# Designing a nanobody against an archaeal transcription elongation factor

The target is a transcription elongation factor from Candidatus Bathyarchaeota archaeon.

Target sequence: MEGMGRRRRRKTVKRVVRILPKVFPCIICGRRSVSVNIDKNRGVATVICSSCGARGEVEVKPYMTIVDAYGAWTDLVYSGKLNIEGVGRI

Starting nanobody, numbered sequentially along the chain: QVQLQESGGGLVQAGGSLRLSCAASGNTSSIDGNGWYRQAPGKEREFVAGIIRRFTLYADSVKGRFTISRDNAKNTVYLQMNSLKPEDTAVYYCAAMSLRLAEMYWGQGTQVTVSS

Backbone model:
């Protein structure tokens, strides 16, 4: 009885469990249109702004969240390790 | 939960200089970086300069003329604008970014007008 109830509740919980993707502000255009996708099999995250096209990939550790990946990408852009058209350091 | 107030805008002749200030208040410990953006009439808002930790980033159109800096003790970011051109005429907006909270905060803007 517990197993049957658990299986049905697990199905319901799986259907209800929602991890909404976070949309982040773009460090370049300022619009909230940046998405982060982590490929755990490859250990990389892809960061893309759908408004201005700014994008990059960053290496990620297993414990990193999409917020951590967004921060890592931002650091690489500002430190000059990832280039974005029309901007740079002086 | 972060408030930003720009100051220092005004009217200046081409070739002149202005220094913009942006004072932050509220939850300032959440701020990871600061930036300046501008919007000219009929144009989209565009990135001018940004600073995160010790690194700075500039739009190509302002490199060598503008300098962003930050005074952490005052929670204030500055934009020193030299060799101003009529094309620099715009409303300048200060921004603050919290990477952890995934938030960007905006000031109300300050007008910079560069006459020929």
């Amino acid at each position: 009885m517990e197993g049957m109830g658990r299986r049905r509740r697990r199905k319901t919980v799986k259907r209800v469990v929602r991890i909404l993707p976070k949309v982040f502000p773009c460090i370049i255009c300022g619009r909230r249109s940046v998405s982060v996708n982590i490929d755990k099999n490859r250990g990389v995250a892809t960061v893309i702004c759908s408004s201005c096209g700014a994008r990059g990939e960053v290496e990620v550790k297993p414990y990193m969240t999409i917020v951590d990946a967004y921060g890592a990408w931002t650091d690489l852009v500002y430190s000059g390790k990832l280039n974005i058209e029309g901007v740079g350091r002086i | 939960q972060v408030q930003l107030q720009e100051s220092g805008g005004g009217l200046v002749q081409a070739g002149g200089s202005l220094r913009l200030s942006c004072a932050a208040s509220g939850n300032t410990s959440s701020i990871d970086g600061n930036g300046w953006y501008r919007q000219a009439p009929g144009k989209e808002r565009e990135f001018v300069a940004g600073i995160i930790r010790r690194f700075t980033l500039y739009a190509d159109s302002v490199k060598g003329r503008f300098t962003i800096s930050r005074d952490n003790a005052k929670n204030t970011v500055y934009l020193q604008m030299n060799s101003l051109k009529p094309e620099d005429t715009a409303v300048y907006y200060c921004a603050a970014m919290s990477l952890r909270l995934a938030e960007m905060y905006w000031g109300q803007g300050t007008q910079v007008t560069v006459s020929s």

Nothing here is measured in an assay; all structures and effects on binding are a model's predictions.

## 1. What does M97F+L99D do in CDR3?

Predicted binding is weaker, so the starting nanobody remains the working design. Phe97 rests against target Ile27, as methionine did. Asp99 keeps leucine's contact with target Tyr70 but loses Thr74 and sits near the target's Asp75, where like charges probably repel. Binder Phe55 also leaves target Arg89.

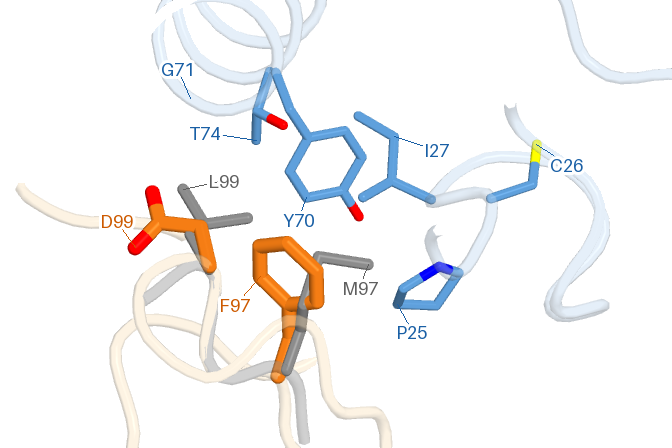
M97F+L99D near target Ile27, Tyr70 and Thr74, with old side chains gray, new ones orange and target residues blue. The close-ups each come from a single predicted structure, whose polar contacts are dashed; the text counts only contacts that most of the models share.

## 2. How does F55L+L57I fare in CDR2?

The pair makes predicted binding much weaker. Both new side chains still meet target Tyr78, but position 55 loses target Arg89, and position 57 loses Val87 and Gly88. The backbone hydrogen bonds from binder Tyr58 and Asp60 to this C-terminal tail also disappear, suggesting that even conservative swaps can unsettle it.

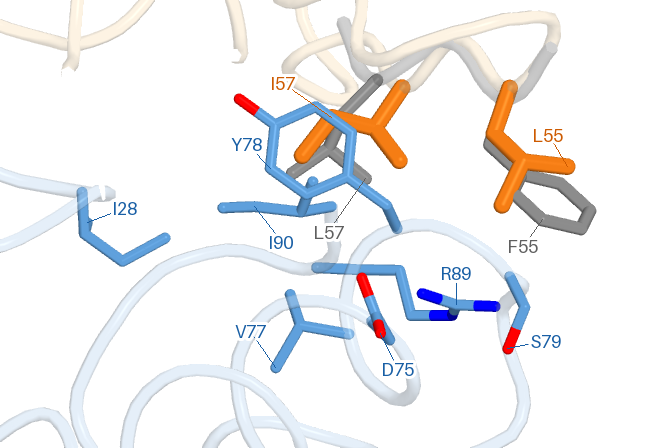
F55L+L57I beside target Tyr78, Ser79 and Arg89.

## 3. What happens with A102V in CDR3?

Predicted binding weakens. Valine keeps alanine's contact with target Phe24 and the backbone hydrogen bond to Arg32, while also reaching Pro21 and Val67. These added nonpolar contacts do not explain the decline.

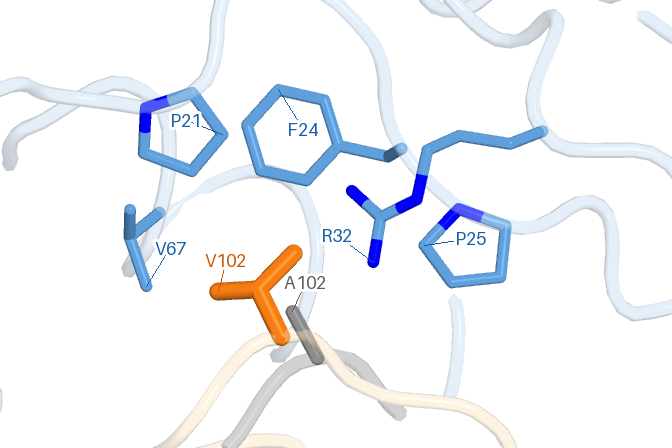
A102V among target Pro21, Phe24, Arg32 and Val67.

## 4. What does G50D mean for CDR2?

It means much weaker predicted binding. Binder Gly50 only grazes target Tyr78, and the aspartate variant cannot be placed reliably on the target. A charged side chain may be hard to accommodate beside that ring, though there are no dependable new contacts to confirm it.

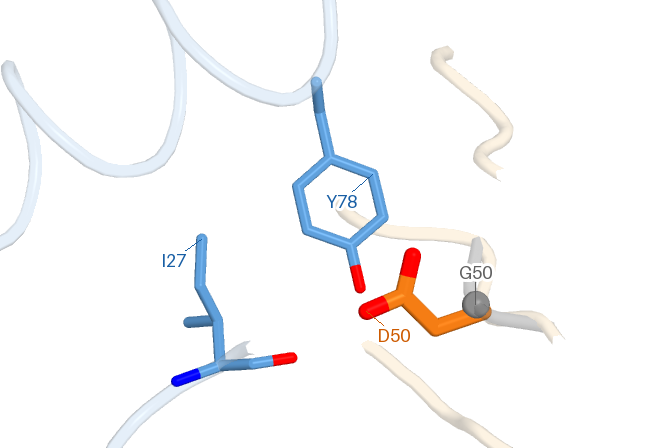
G50D laid onto the working design's pose, near target Ile27 and Tyr78.

## 5. What does M97F do alone?

Predicted binding is about the same, and the change is not kept. Phenylalanine lies against target Ile27 just as methionine does, and binder Tyr37 gains a hydrogen bond to the backbone of target Ile28. This points to L99D as the likely source of the loss in step 1.

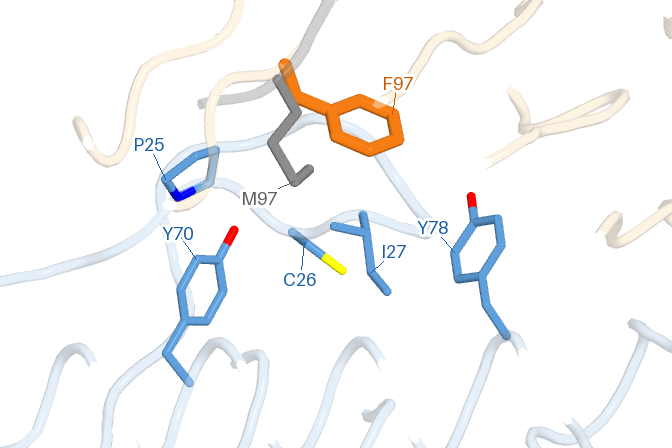
M97F near target Pro25, Ile27 and Tyr70.

## 6. How does CDR2 respond to R53K?

Predicted binding hardly moves, and arginine stays. Binder Arg53 forms a salt bridge with target Asp75, whereas lysine, despite carrying the same charge, finds no lasting partner. That bridge appears to contribute little in this design.

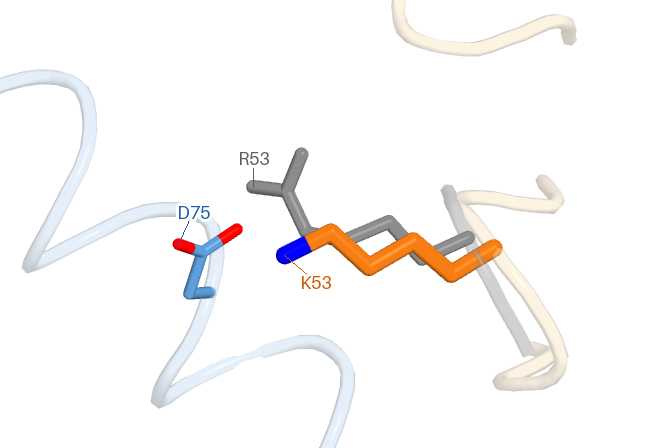
R53K beside target Asp75.

## 7. What comes of L57K+M104Y?

Predicted binding is far weaker, and no reliable pose emerges. In the working design, Leu57 sits against target Tyr78, Val87 and Gly88, while Met104 in CDR3 meets target Pro25 and Gly30. A charge at the first site or a rigid ring at the second could be responsible; this step cannot separate them.

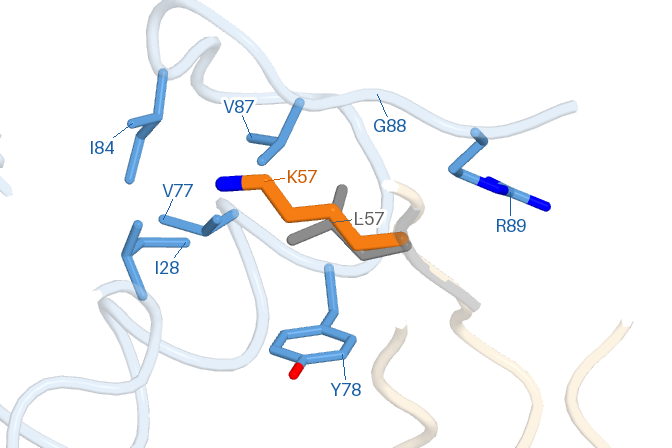
L57K laid onto the working design's pose, near target Tyr78, Val87 and Gly88.

## 8. What is the effect of A59N in CDR2?

Predicted binding is essentially unchanged, so alanine stays. Ala59 lightly brushes target Gly86 and Val87, and asparagine brushes Ile90 instead. Binder Phe47 and Leu57 likewise trade target Val87 for Ile90, so one nonpolar partner may be standing in for another.

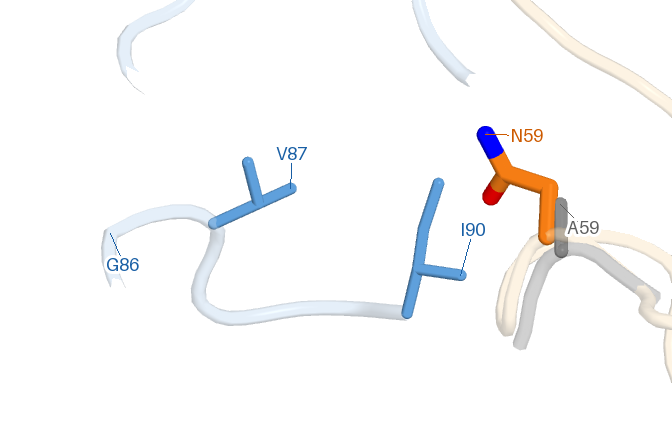
A59N near target Gly86, Val87 and Ile90.

## 9. How does L57W+L99I turn out?

It leaves predicted binding much weaker. The original Leu57 touches target Tyr78 and the tail, and Leu99 touches target Tyr70 and Thr74, but the variant's placement is too uncertain to compare contacts. Tryptophan's bulk is a plausible cause, although the different branching of Ile99 may also matter.

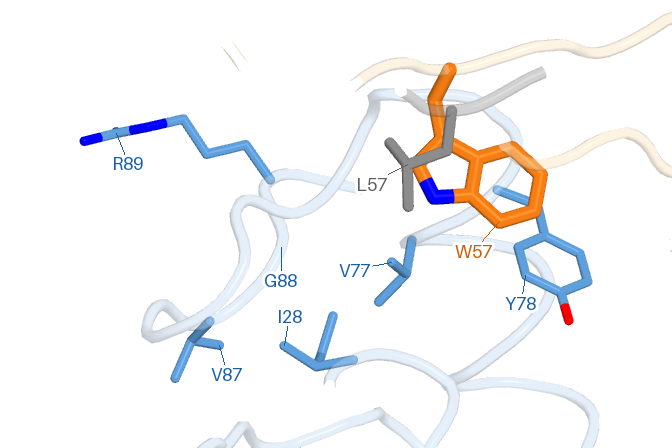
L57W with target Tyr78, Val87 and Gly88.

## 10. What does L57H do on its own?

Predicted binding becomes much weaker. Histidine still meets target Tyr78 but gives up Val87 and Gly88. Binder Phe47 and Phe55 also lose tail contacts, and Tyr58 loses its backbone hydrogen bond to target Gly88. Leucine's shape and nonpolar surface seem to seat the tail in a way this polar ring cannot.

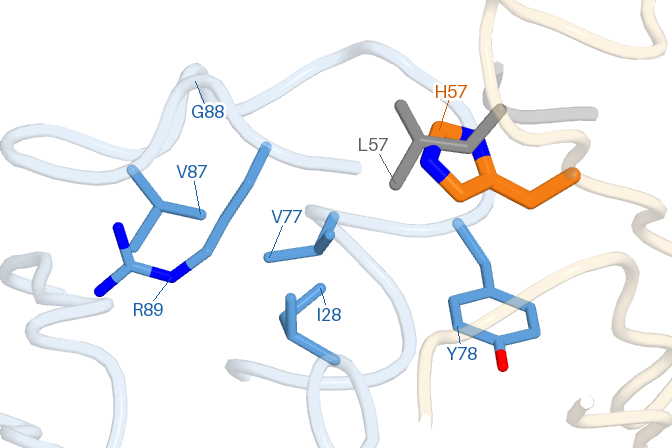
L57H beside target Tyr78, Val87, Gly88 and Arg89.

## 11. Where does A102L lead?

It leads to far weaker predicted binding. Leucine retains target Phe24 and the backbone bond to Arg32, and adds Val67 and Tyr70. Over in CDR2, however, Phe55 loses target Arg89, and Leu57 and Tyr58 lose target Gly88. The local gain may come at the expense of the fit elsewhere.

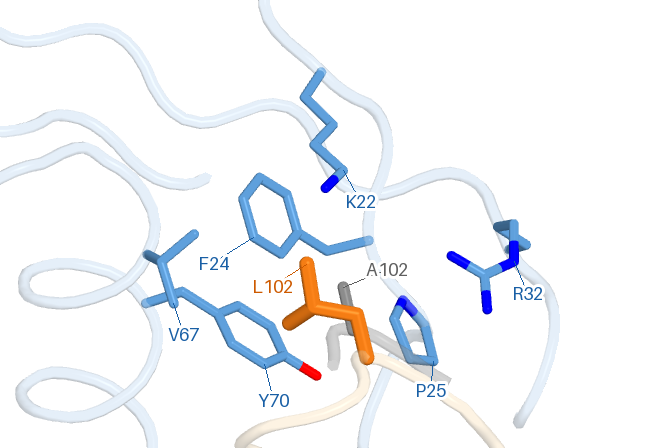
A102L among target Phe24, Arg32, Val67 and Tyr70.

## 12. What follows from F55M+L57K?

Predicted binding is much weaker, and the nanobody shifts on the target. Met55 keeps target Tyr78 and Ser79 but not Arg89, while Lys57 meets target Val77 and Tyr78 and leaves the tail. Binder Phe47 and Tyr58 lose tail contacts too. The pattern resembles step 10, though neither change is isolated here.

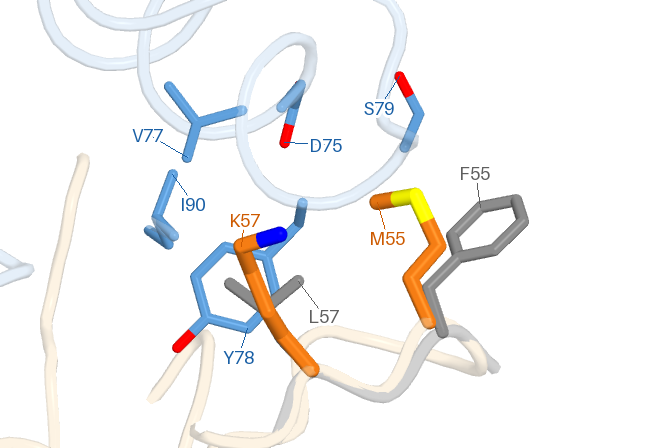
F55M+L57K near target Val77, Tyr78 and Ser79, with the old binder laid onto the new pose.

## 13. What happens with M97L?

Predicted binding is stronger, and M97L enters the working design. Where methionine rested on target Ile27, the shorter, branched leucine only skims Pro25, Ile27 and Tyr70. Nearby, binder Leu99 gains target Gly71, while some contacts with target Val87 and Arg89 drop away. Leucine may let CDR3 settle against the target helix, but the contacts do not clearly account for the gain.

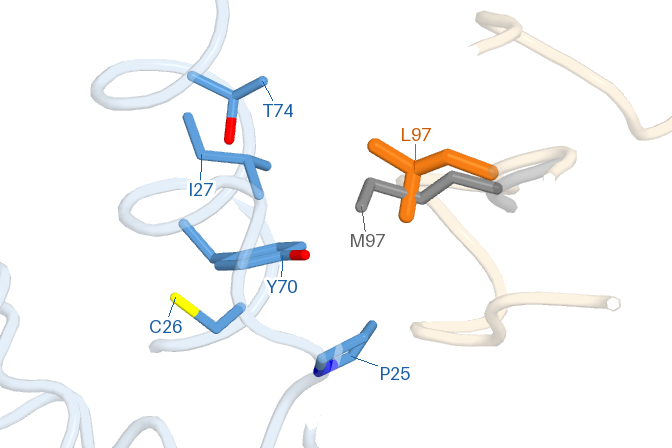
M97L near target Pro25, Ile27 and Tyr70.

## 14. How does R53K+L99Q fare alongside Leu97?

The pair strengthens predicted binding, and both changes join the working design. Leu99 lay against target Tyr70, Gly71 and Thr74. Gln99 keeps Gly71 and forms hydrogen bonds with Thr74 and Asp75, while binder Leu97 now settles against target Tyr70. Lys53 maintains the salt bridge that arginine made with target Asp75.

A neutral amide can donate a hydrogen bond to an acid that aspartate would repel, which may explain the contrast with step 1. Still, glutamine is not tested alone, so the credit belongs to the pair.

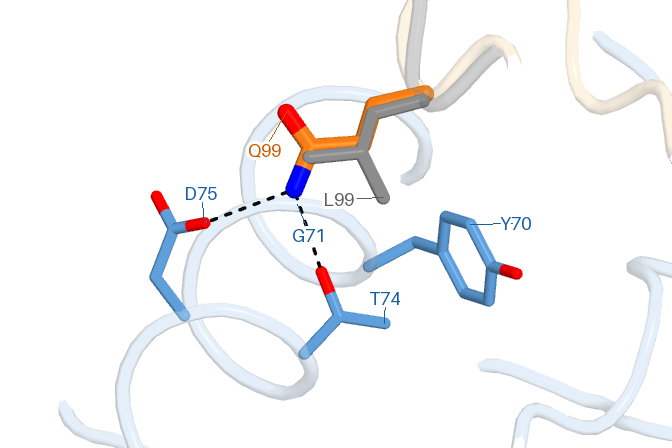
L99Q beside target Tyr70, Gly71, Thr74 and Asp75.

## 15. What does G50A+A59T do to this working design?

Predicted binding is far weaker, and the pair is dropped. Ala50 makes fuller contact with target Tyr78 than glycine did, while Thr59 loses alanine's faint touch on target Ile90. Binder Phe55 comes off Tyr78, and Leu57 and Asp60 come off Ile90. Even a methyl group at position 50 may displace its neighbours, although threonine could contribute.

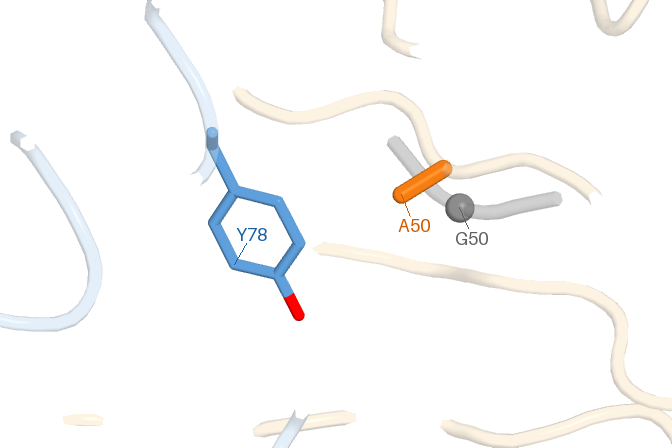
G50A beside target Tyr78.

## 16. What is the result of F55D+L57Y?

The result is weaker predicted binding. Asp55 keeps target Ser79 but lacks phenylalanine's contact with Tyr78. Tyr57 stays on target Tyr78 and exchanges Ile90 for Gly80, and binder Asp60 loses its backbone bond to Ile90. New contacts from binder Phe47 and Leu97 apparently do not compensate.

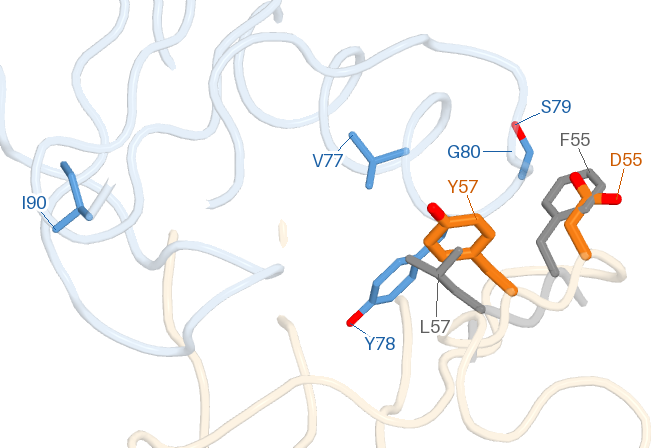
F55D+L57Y near target Tyr78, Ser79, Gly80 and Ile90.

## 17. How does G50L+M104L compare?

Predicted binding is much weaker than for the working design. Leu104 meets target Pro25 as methionine did. Leu50 lies against target Tyr78, but binder Leu57 loses both Tyr78 and Ile90, and Lys53 loses its salt bridge to target Asp75. Crowding at position 50 would fit steps 4 and 15 as well, though a cost from M104L cannot be excluded.

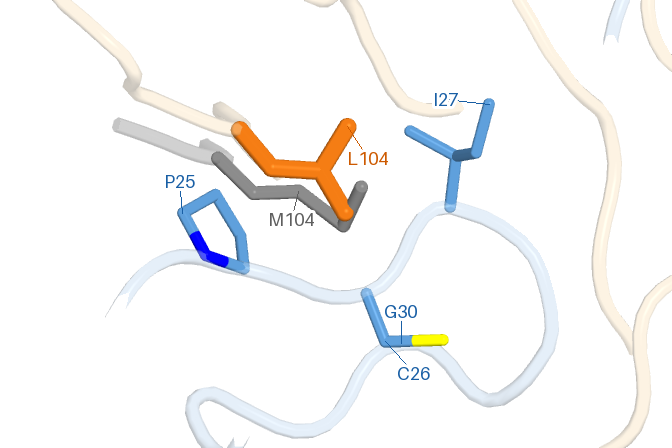
M104L near target Pro25, Ile27 and Gly30.

## 18. What does I52H do in CDR2?

Predicted binding stays about level, and isoleucine is retained. Ile52 touches target Thr74 and Tyr78; histidine keeps Tyr78 and hydrogen-bonds to Asp75. Meanwhile binder Lys53 loses its salt bridge, and Phe55 and Leu57 leave target Tyr78. The gains and losses seem to cancel.

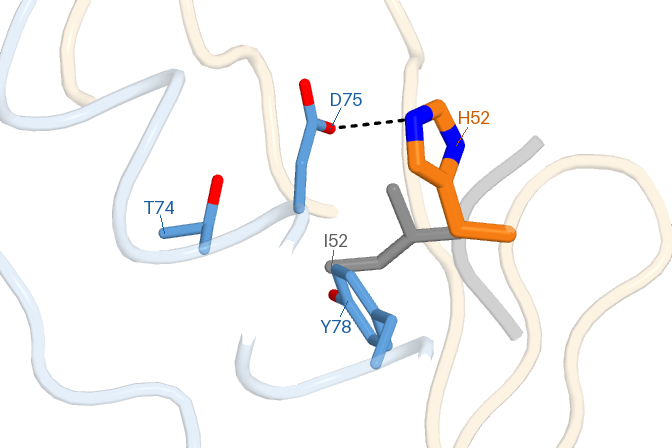
I52H beside target Thr74, Asp75 and Tyr78.

## 19. What comes of T56Y+A102Y?

There is no clear difference in predicted binding, so neither change is kept. Position 56 in CDR2 only grazes target Tyr78 with either residue. Tyr102 preserves target Phe24 and the backbone bond to Arg32, trading Pro21 for Lys22 and Val67. Since a large ring is tolerated in this combination, size alone does not explain the earlier losses with valine and leucine.

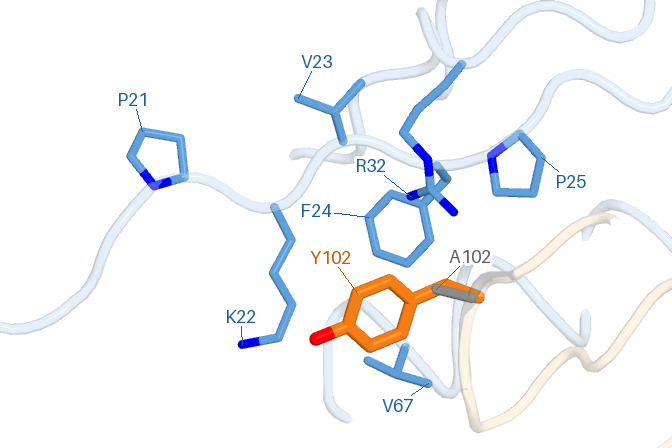
A102Y among target Lys22, Phe24, Arg32 and Val67.

## Which design comes out best?

The working design from step 14, carrying R53K+M97L+L99Q, is the best overall. Its predicted binding is much stronger than that of the starting nanobody, and its interface is modelled with confidence.

Final sequence: QVQLQESGGGLVQAGGSLRLSCAASGNTSSIDGNGWYRQAPGKEREFVAGIIKRFTLYADSVKGRFTISRDNAKNTVYLQMNSLKPEDTAVYYCAALSQRLAEMYWGQGTQVTVSS

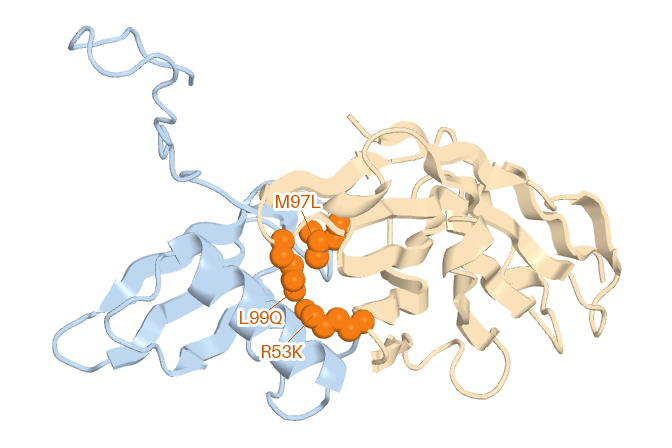
The whole final complex, with the target pale blue, the binder pale orange and the side chains of R53K+M97L+L99Q as orange spheres.

## What does this target want from a binder?

Along the target helix from Tyr70 to Asp75, the predictions favor a mix of nonpolar and polar partners. Binder Leu97 meets Tyr70, a neutral Gln99 hydrogen-bonds to Thr74 and Asp75, and a positive residue at binder position 53 pairs with Asp75. An acid at position 99 appears unfavorable.

Around target Tyr78 and the tail, they favor a nonpolar CDR2 surface made of Ile52, Phe55 and Leu57, with glycine at position 50. Histidine is tolerated at 52, but every variant that replaces Gly50 or Leu57, alone or in a pair, has weaker predicted binding. The case for Phe55 is less certain because it changes only together with Leu57.

The rest of the modelled interface uses the binder's acidic Glu44, Asp60 and Glu103 against target Arg31, Arg89 and Arg32, respectively. Binder Tyr37 hydrogen-bonds to the backbone of target Ile27, and Met104 and Trp106 cover target Pro25 and Gly30, though none of these positions is tested alone. At binder position 102, alanine is enough, and the predictions argue against valine or leucine even though both touch more of the target locally.